Side-chain replacements in an antibody Fv designed against a phage protein

The target was a phage protein, with the sequence: MADLQERNRLVSAEERRLNKLFKDIDKDKKKVVSGLITQAARLKILLDEMWIDISEKGDYELFSQSENQKPYERERPVAKQYNSRDQAYQRVIKQLTDYLPEEKREPTKNAALDGSDLL

The starting Fv, numbered sequentially along each chain, was: VH: QVQLVQSGAEVKKPGASVKVSCKASGYDFFFGKLNWVRQATGQGLEWMGWMGQYLNRAGYAQKFQGRVTMTRNTSISTAYMELSSLRSEDTAVYYCARLQIILGEGGRFAMDVWGQGTTVTVSS VL: QSVLTQPPSVSAAPGQKVTISCSGSSSKFGDLYIYWYQQLPGTAPKLLIYSNNNRPSGIPDRFSGSKSGTSATLGITGLQTGDEADYYCGTDIPRPGEYWVFGGGTKLTVL

Predicted starting complex, target first:
């Protein structure tokens, strides 16, 4: 999908989007939030690329140990890695939420779909 | 407020094409994803495909492969679905729906906001 | 190919409880996440339940979802005449060309 230059451009665009949400943050918190924003942006773009791959090829593949063996389904490595990276993204988003002013925070319970600006 | 506003009703003859638009507001369209879903009169919902806006990639339902094209213009926050070689069976209401990520295990998406629908009538 | 099967209709009186089933024949049904949508007459579908049993903000707790074995269930308590609608279950299946699948829908009549 994206070459390295295009991927870096997309990560930077997501960083800019997230930075707008924290423009009024206390000066002593800016370095930590900047690091979390970079992590969140990189993970978001990576997860979308992995999701496209899974959406196009499925989360299982036909695999055979030899040419004479009937293929069988097994979970693709990208599907396993996607779950791990999604958990990391989720943790970073939760940490970023803790730095938002209280009036901008969304409850994580039952609010996953109420339009969190971080997502 | 998140909102998806679709183009108006269309009447087409068999063999023509239709292009339905879906204009988004209240969220960052560039990083968004949309499903397109249709519903014939008195029938159920039928998935047509998804489109990732910044990804500039679409995945189409097998039934519509070769006849459907999903595109977007990110500068005006608008997605499009074009269906060609129309038949009377394509008479339906066509919806766009936002694919919103669900925080949690699995990295899945829900269709949490829907457009109002666009009625396409194909008749001779 | 996965087919989600729903009863074509159910009915109950105002104030009562009703359940709507959604069943699949695939051995992988237990791994699926089931969504529920409400479609009021003349309107677009609205997300009611996601990931088997979660309610979006703004959906009253008299709507509930559950999944067991090869079946999922939407429960509605304290029925109101405004609940009269078509209800669809759906799921995402990571297969090329069939990523999103809906059940056939259930018409709820409130008598």
């Amino acid at each position: 999908m994206a070459d390295l230059q295009e991927r870096n451009r997309l990560v930077s665009a997501e960083e800019r989007r997230l930075n707008k949400l924290f423009k009024d943050i206390d000066k002593d918190k800016k370095k930590v939030v900047s690091g979390l924003i970079t992590q969140a942006a990189r993970l978001k773009i990576l997860l979308d690329e992995m999701w496209i791959d899974i959406s196009e090829k499925g989360d299982y593949e036909l695999f055979s140990q030899s040419e004479n063996q009937k293929p069988y389904e097994r979970e693709r490595p990208v599907a396993k890695q996607y779950n791990s990276r999604d958990q990391a993204y989720q943790r970073v988003i939760k940490q970023l939420t803790d730095y938002l002013p209280e009036e901008k925070r969304e409850p994580t319970k039952n609010a996953a779909l109420d339009g969190s600006d971080l997502l | 407020q998140v909102q998806l506003v679709q183009s108006g009703a269309e009447v087409k003859k068999p063999g023509a094409s239709v292009k339905v638009s879906c204009k988004a507001s209240g969220y960052d369209f560039f990083f968004g994803k949309l499903n397109w879903v249709r519903q014939a009169t008195g029938q159920g919902l039928e998935w047509m495909g998804w489109m990732g806006q910044y990804l500039n990639r679409a995945g189409y339902a097998q039934k519509f492969q070769g006849r459907v094209t999903m595109t977007r213009n990110t500068s005006i926050s608008t997605a499009y679905m074009e269906l060609s070689s129309l038949r009377s069976e394509d008479t339906a209401v066509y919806y766009c729906a936002r694919l919103q990520i669900i925080l949690g295990e699995g990295g899945r998406f829900a269709m949490d906001v829907w457009g109002q629908g666009t009625t396409v009538t194909v008749s001779s | 190919q996965s087919v989600l099967t729903q009863p074509p209709s159910v009915s109950a009186a105002p104030g009562q409880k009703v359940t709507i089933s959604c069943s699949g024949s695939s051995s992988k049904f237990g791994d699926l996440y089931i969504y529920w949508y409400q479609q009021l007459p003349g309107t677009a579908p609205k997300l009611l339940i996601y990931s088997n049993n979660n309610r979006p903000s703004g959906i009253p707790d008299r709507f509930s979802g559950s999944k067991s074995g090869t079946s999922a269930t939407l429960g509605i308590t304290g029925l109101q005449t405004g609940d009269e609608a078509d209800y669809y279950c759906g799921t995402d299946i990571p297969r090329p060309g069939e990523y999103w699948v809906f059940g056939g829908g259930t018409k709820l009549t409130v008598l």

Nothing here rests on measurement; every structure and every effect on binding was predicted.

Heavy-chain Phe31→Met made a far poorer predicted binder than the starting design. The ring of this CDR-H1 residue had rested against target Ala13, Glu14, Lys44 and Ile45, whereas the methionine variant could not be placed reliably. A thin, flexible side chain probably covered this helical surface less well than a broad ring.

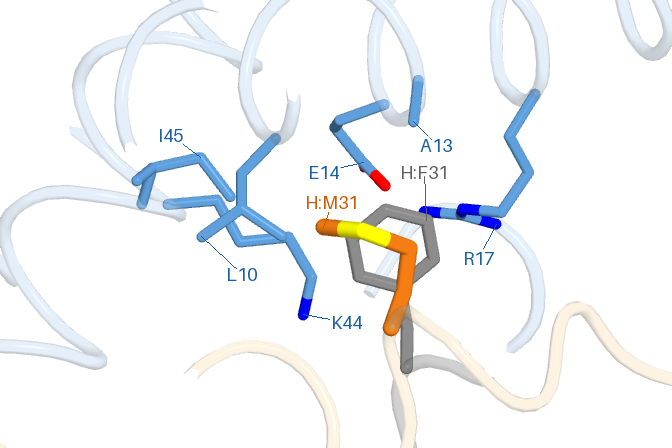
Heavy-chain Phe31→Met beside target Ala13, Glu14, Lys44 and Ile45, with the old side chain gray, the new one orange and target residues blue. Throughout, dashed lines are the polar contacts of just the one model drawn; the description keeps to bonds found in a majority of the models.

Heavy-chain Lys33→Asn, in the same loop, gave a much poorer predicted binder. Lysine had formed a salt bridge with target Asp48, and with asparagine the binding geometry was uncertain. The short, neutral amide presumably offered neither the charge nor the bulk to engage this site.

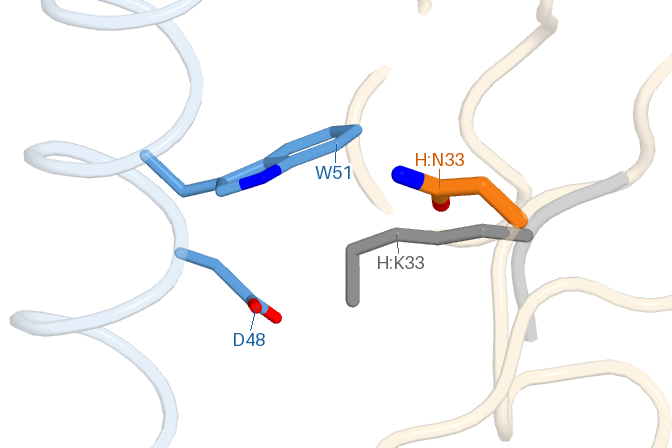
Heavy-chain Lys33→Asn, overlaid on the earlier pose, near target Asp48 and Trp51.

With light-chain Pro96→Asn, the Fv was a far poorer predicted binder. The CDR-L3 proline had lain against target Glu56 and Lys57 at the end of a helix, and no dependable arrangement emerged for the variant. Proline may have supplied both a compact contact surface and a restraint on the loop.

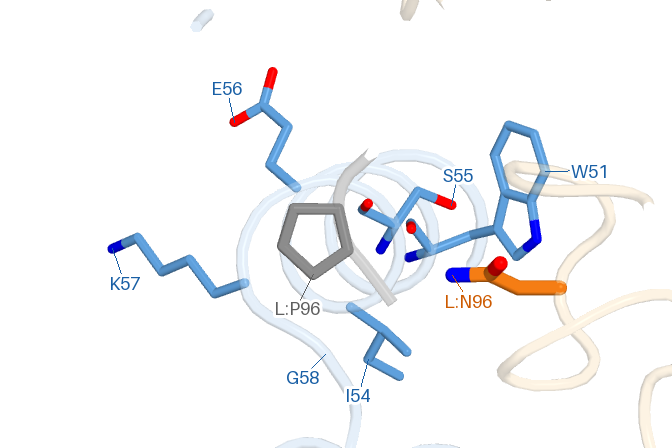
Light-chain Pro96→Asn, overlaid on the earlier pose, near target Ser55, Glu56 and Lys57.

Heavy-chain Arg57→Phe + Ile101→Val produced a poorer predicted binder. In CDR-H2, phenylalanine still touched target Ile52 and Glu56 but could not reproduce arginine's salt bridge to the latter. In CDR-H3, valine kept the contact with target Leu119. The lost charge pair was a plausible cause, although neither replacement was tested alone.

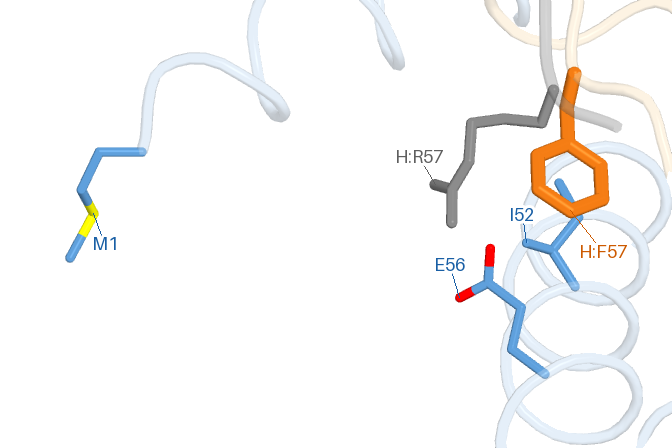
Heavy-chain Arg57→Phe beside target Ile52 and Glu56.

The design with heavy-chain Glu105→Ser + Gly107→Val was a poorer predicted binder than the start. Within CDR-H3, Glu105 had only grazed target Asp86 and Gln90, while the Gly107 backbone had hydrogen-bonded to target Tyr82 and Asp86. The variant had no trustworthy placement. Branched valine may have disfavored a backbone shape open to glycine, but the two effects could not be separated.

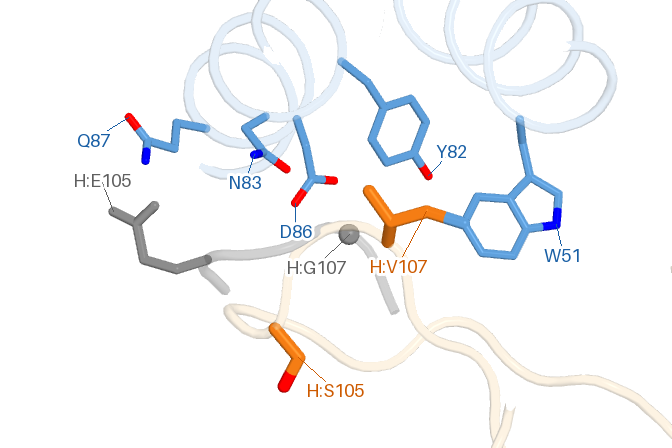
Heavy-chain Glu105→Ser + Gly107→Val near target Tyr82, Asn83 and Asp86.

Heavy-chain Ile101→Arg made a far better predicted binder. Isoleucine had touched only target Leu119; arginine kept that contact, lay against target Tyr89 and formed a salt bridge with target Asp48. Its long stem and charged tip apparently suited a site where nonpolar surface adjoined an acid, outweighing a lost contact between heavy-chain Leu103 and target Gln90. This became the best design so far, and the replacement was carried forward.

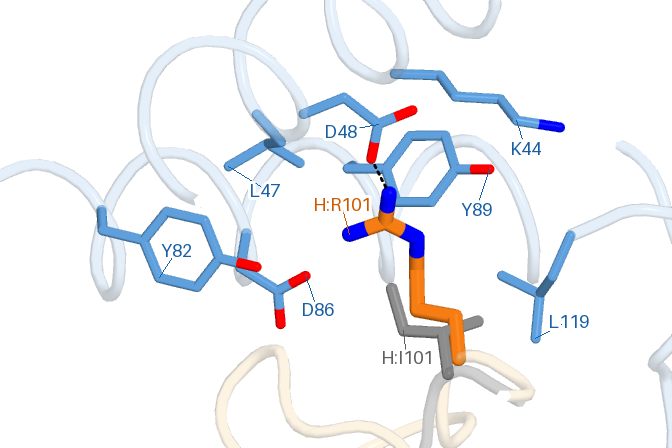
Heavy-chain Ile101→Arg among target Asp48, Tyr89 and Leu119.

On that background, heavy-chain Leu103→Gly + Gly106→Ser gave a poorer predicted binder. The contact between CDR-H3 position 103 and target Leu119 became marginal, and Ser106 merely brushed target Asp86. New contacts from heavy-chain Val2 to target Thr108 and Lys109 did not compensate. Lost hydrophobic surface or altered loop flexibility could have been responsible.

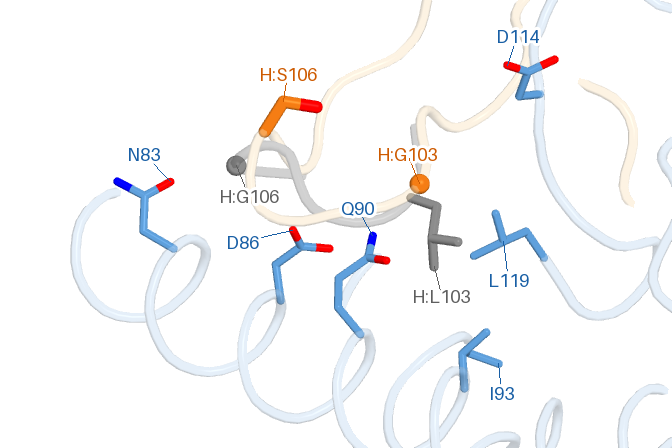
Heavy-chain Leu103→Gly + Gly106→Ser near target Asp86, Gln90 and Leu119.

Light-chain Pro96→Glu yielded a poorer predicted binder than the best design so far. Glutamate made no lasting contact where proline had met target Glu56 and Lys57. The salt bridge from light-chain Lys28 to target Glu73 also disappeared, as did the contact of heavy-chain Leu55 with target Asp48, suggesting a disturbance beyond the loop itself.

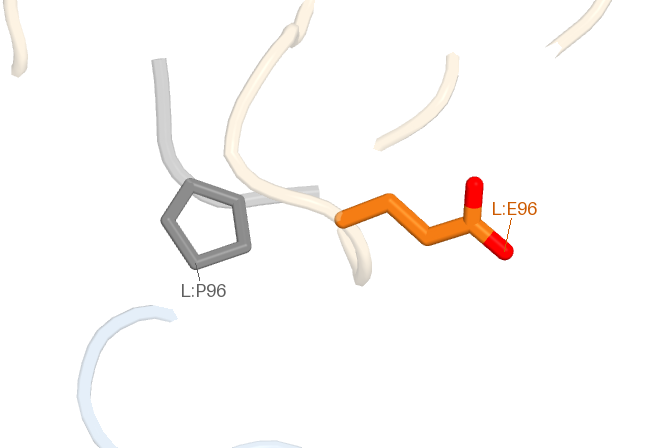
Light-chain Pro96→Glu, with the earlier binder overlaid on the new pose and no target residue near enough to draw.

Light-chain Tyr50→Leu + Tyr99→Asn resulted in a better predicted binder. Framework Leu50 retained the contact with target Leu113. In CDR-L3, Asn99 still touched target Ser55 and hydrogen-bonded to its backbone, but lacked tyrosine's bond to the target Glu56 backbone. Heavy-chain Trp50 gained contact with target Ile52, while heavy-chain Gln100 and Asp112 left target Leu113 and heavy-chain Val2 lost a bond to target Asn110. These contacts did not readily explain the gain, and neither replacement could be credited alone. Both were carried forward.

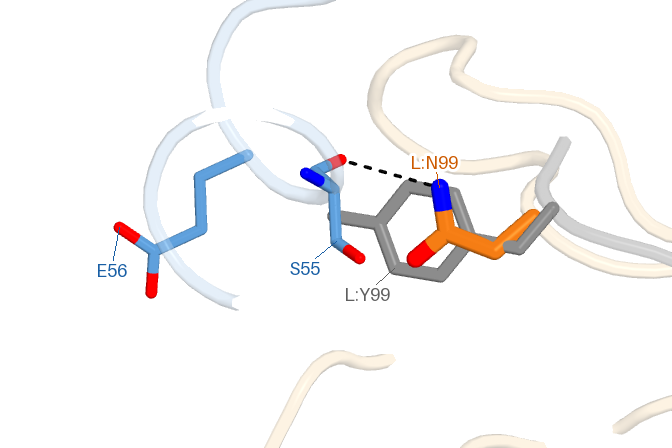
Light-chain Tyr99→Asn beside target Ser55 and Glu56.

Heavy-chain Glu105→Gly + light-chain Asp31→Arg made a poorer predicted binder than the best design so far. Neither original residue had engaged the target steadily. The new CDR-L1 arginine reached target Tyr60 and paired with target Glu73, but the Fv shifted. Heavy-chain Tyr54 exchanged target Asp48 for Glu49, heavy-chain Leu55 lost target Ile52, and heavy-chain Phe31 gained target Ile45. The rearrangement may have cost more than the new salt bridge provided.

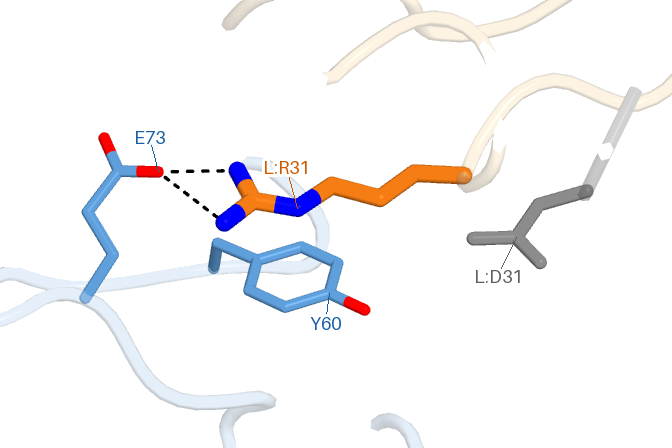
Light-chain Asp31→Arg beside target Tyr60 and Glu73.

Heavy-chain Asp28→Gln + light-chain Pro96→Thr gave a much poorer predicted binder. Glutamine stayed against target Arg17, while threonine traded proline's packing for a hydrogen bond to the target Glu56 backbone. Heavy-chain Phe31 moved from target Glu14 and Lys44 to Arg17, and heavy-chain Lys33 lost target Trp51, although CDR-H2 gained hydrogen bonds to target Asp48 and Glu49. Removing the proline was the likelier cause, given the earlier variants, but this pair did not isolate it.

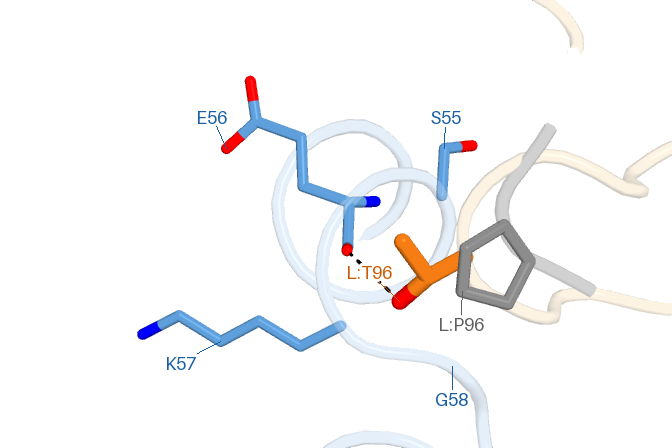
Light-chain Pro96→Thr beside target Glu56 and Lys57.

With heavy-chain Lys33→Phe + Ile102→Val, the design was a comparable predicted binder, and the pair was not kept. Phenylalanine gave up the salt bridge but lay across target Asp48, Trp51 and Ile52. Valine touched target Ala112, where isoleucine had met target Leu113 and made a backbone hydrogen bond to target Gln90. Aromatic packing may have offset the lost charge, particularly with heavy-chain Arg101 also paired to target Asp48.

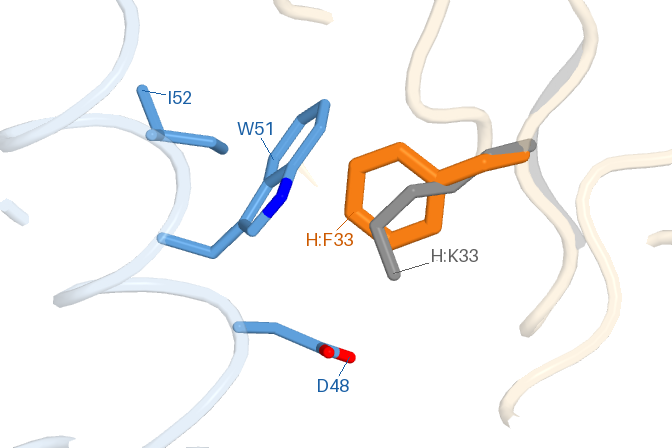
Heavy-chain Lys33→Phe beside target Asp48, Trp51 and Ile52.

Light-chain Asp31→Arg alone made neither a better nor a poorer predicted binder and was not retained. The previously unengaged position gained a salt bridge with target Asp59 and contact with target Tyr60, to no evident benefit. The earlier paired loss therefore probably involved heavy-chain Glu105→Gly, alone or in combination.

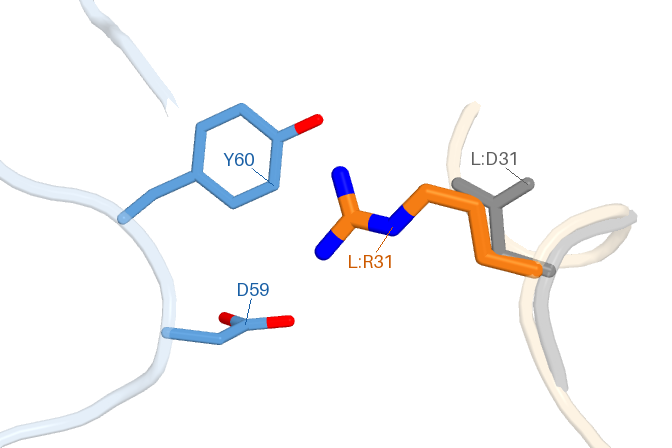
Light-chain Asp31→Arg beside target Asp59 and Tyr60.

Light-chain Asn54→Gly left an essentially equivalent predicted binder and was not adopted. Neither residue at this CDR-L2 position held a persistent target contact, so the side chain probably contributed little.

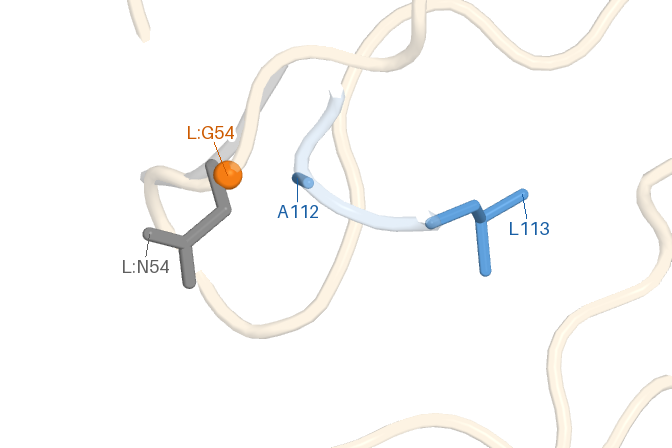
Light-chain Asn54→Gly near target Ala112 and Leu113.

Heavy-chain Leu103→Ile gave a predicted binder on a par with the best design so far. Isoleucine kept target Leu119 and added target Ala112, Leu113 and Asp114, including a hydrogen bond between its backbone and that of Ala112. The extra contacts brought no clear advantage, suggesting that either aliphatic side chain sufficed, and leucine stayed.

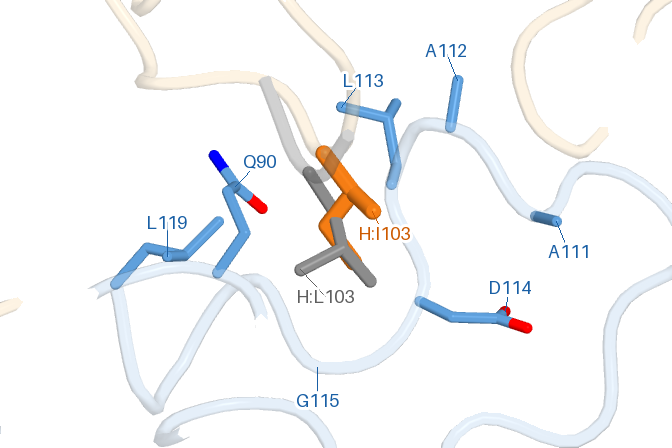
Heavy-chain Leu103→Ile among target Ala112, Leu113, Asp114 and Leu119.

Light-chain Pro96→His produced a poorer predicted binder. Histidine touched target Lys57 and hydrogen-bonded to its backbone but lost target Glu56, while light-chain Arg95 gained a salt bridge with target Asp59. Polar contacts again seemed an inadequate substitute for the shape and rigidity of proline.

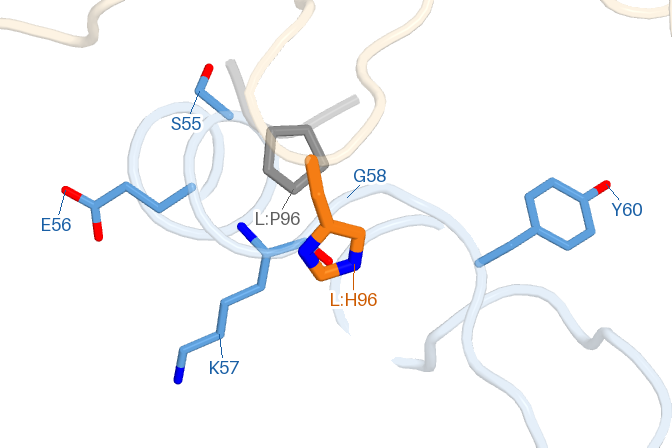
Light-chain Pro96→His beside target Glu56, Lys57 and Tyr60.

The best design overall carried heavy-chain Ile101→Arg + light-chain Tyr50→Leu + light-chain Tyr99→Asn and was a far better predicted binder than the start, with a confidently modelled interface. Its sequence was: VH: QVQLVQSGAEVKKPGASVKVSCKASGYDFFFGKLNWVRQATGQGLEWMGWMGQYLNRAGYAQKFQGRVTMTRNTSISTAYMELSSLRSEDTAVYYCARLQRILGEGGRFAMDVWGQGTTVTVSS VL: QSVLTQPPSVSAAPGQKVTISCSGSSSKFGDLYIYWYQQLPGTAPKLLILSNNNRPSGIPDRFSGSKSGTSATLGITGLQTGDEADYYCGTDIPRPGENWVFGGGTKLTVL

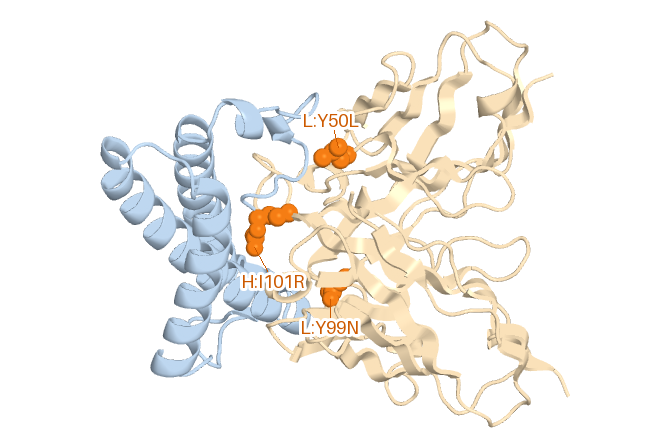
The final complex, with the target pale blue, the binder pale orange and the side chains that differ from the start as orange spheres.

Taken together, the predictions favored arginine at heavy-chain 101, pairing with target Asp48 while lying against target Tyr89 and Leu119. They also favored an aromatic ring at heavy-chain 31 against the target helices, and proline at light-chain 96 against target Glu56 and Lys57. Heavy-chain 33 appeared to need positive charge or aromatic bulk, and heavy-chain 103 accepted leucine or isoleucine. Paired replacements gave less direct support for heavy-chain Arg57 opposite target Glu56, for heavy-chain Glu105 and Gly107, and for light-chain Leu50 with Asn99. The predictions argued against methionine at heavy-chain 31, a short amide at heavy-chain 33 and polar substitutes for light-chain Pro96, and showed no clear benefit from simply adding peripheral contacts.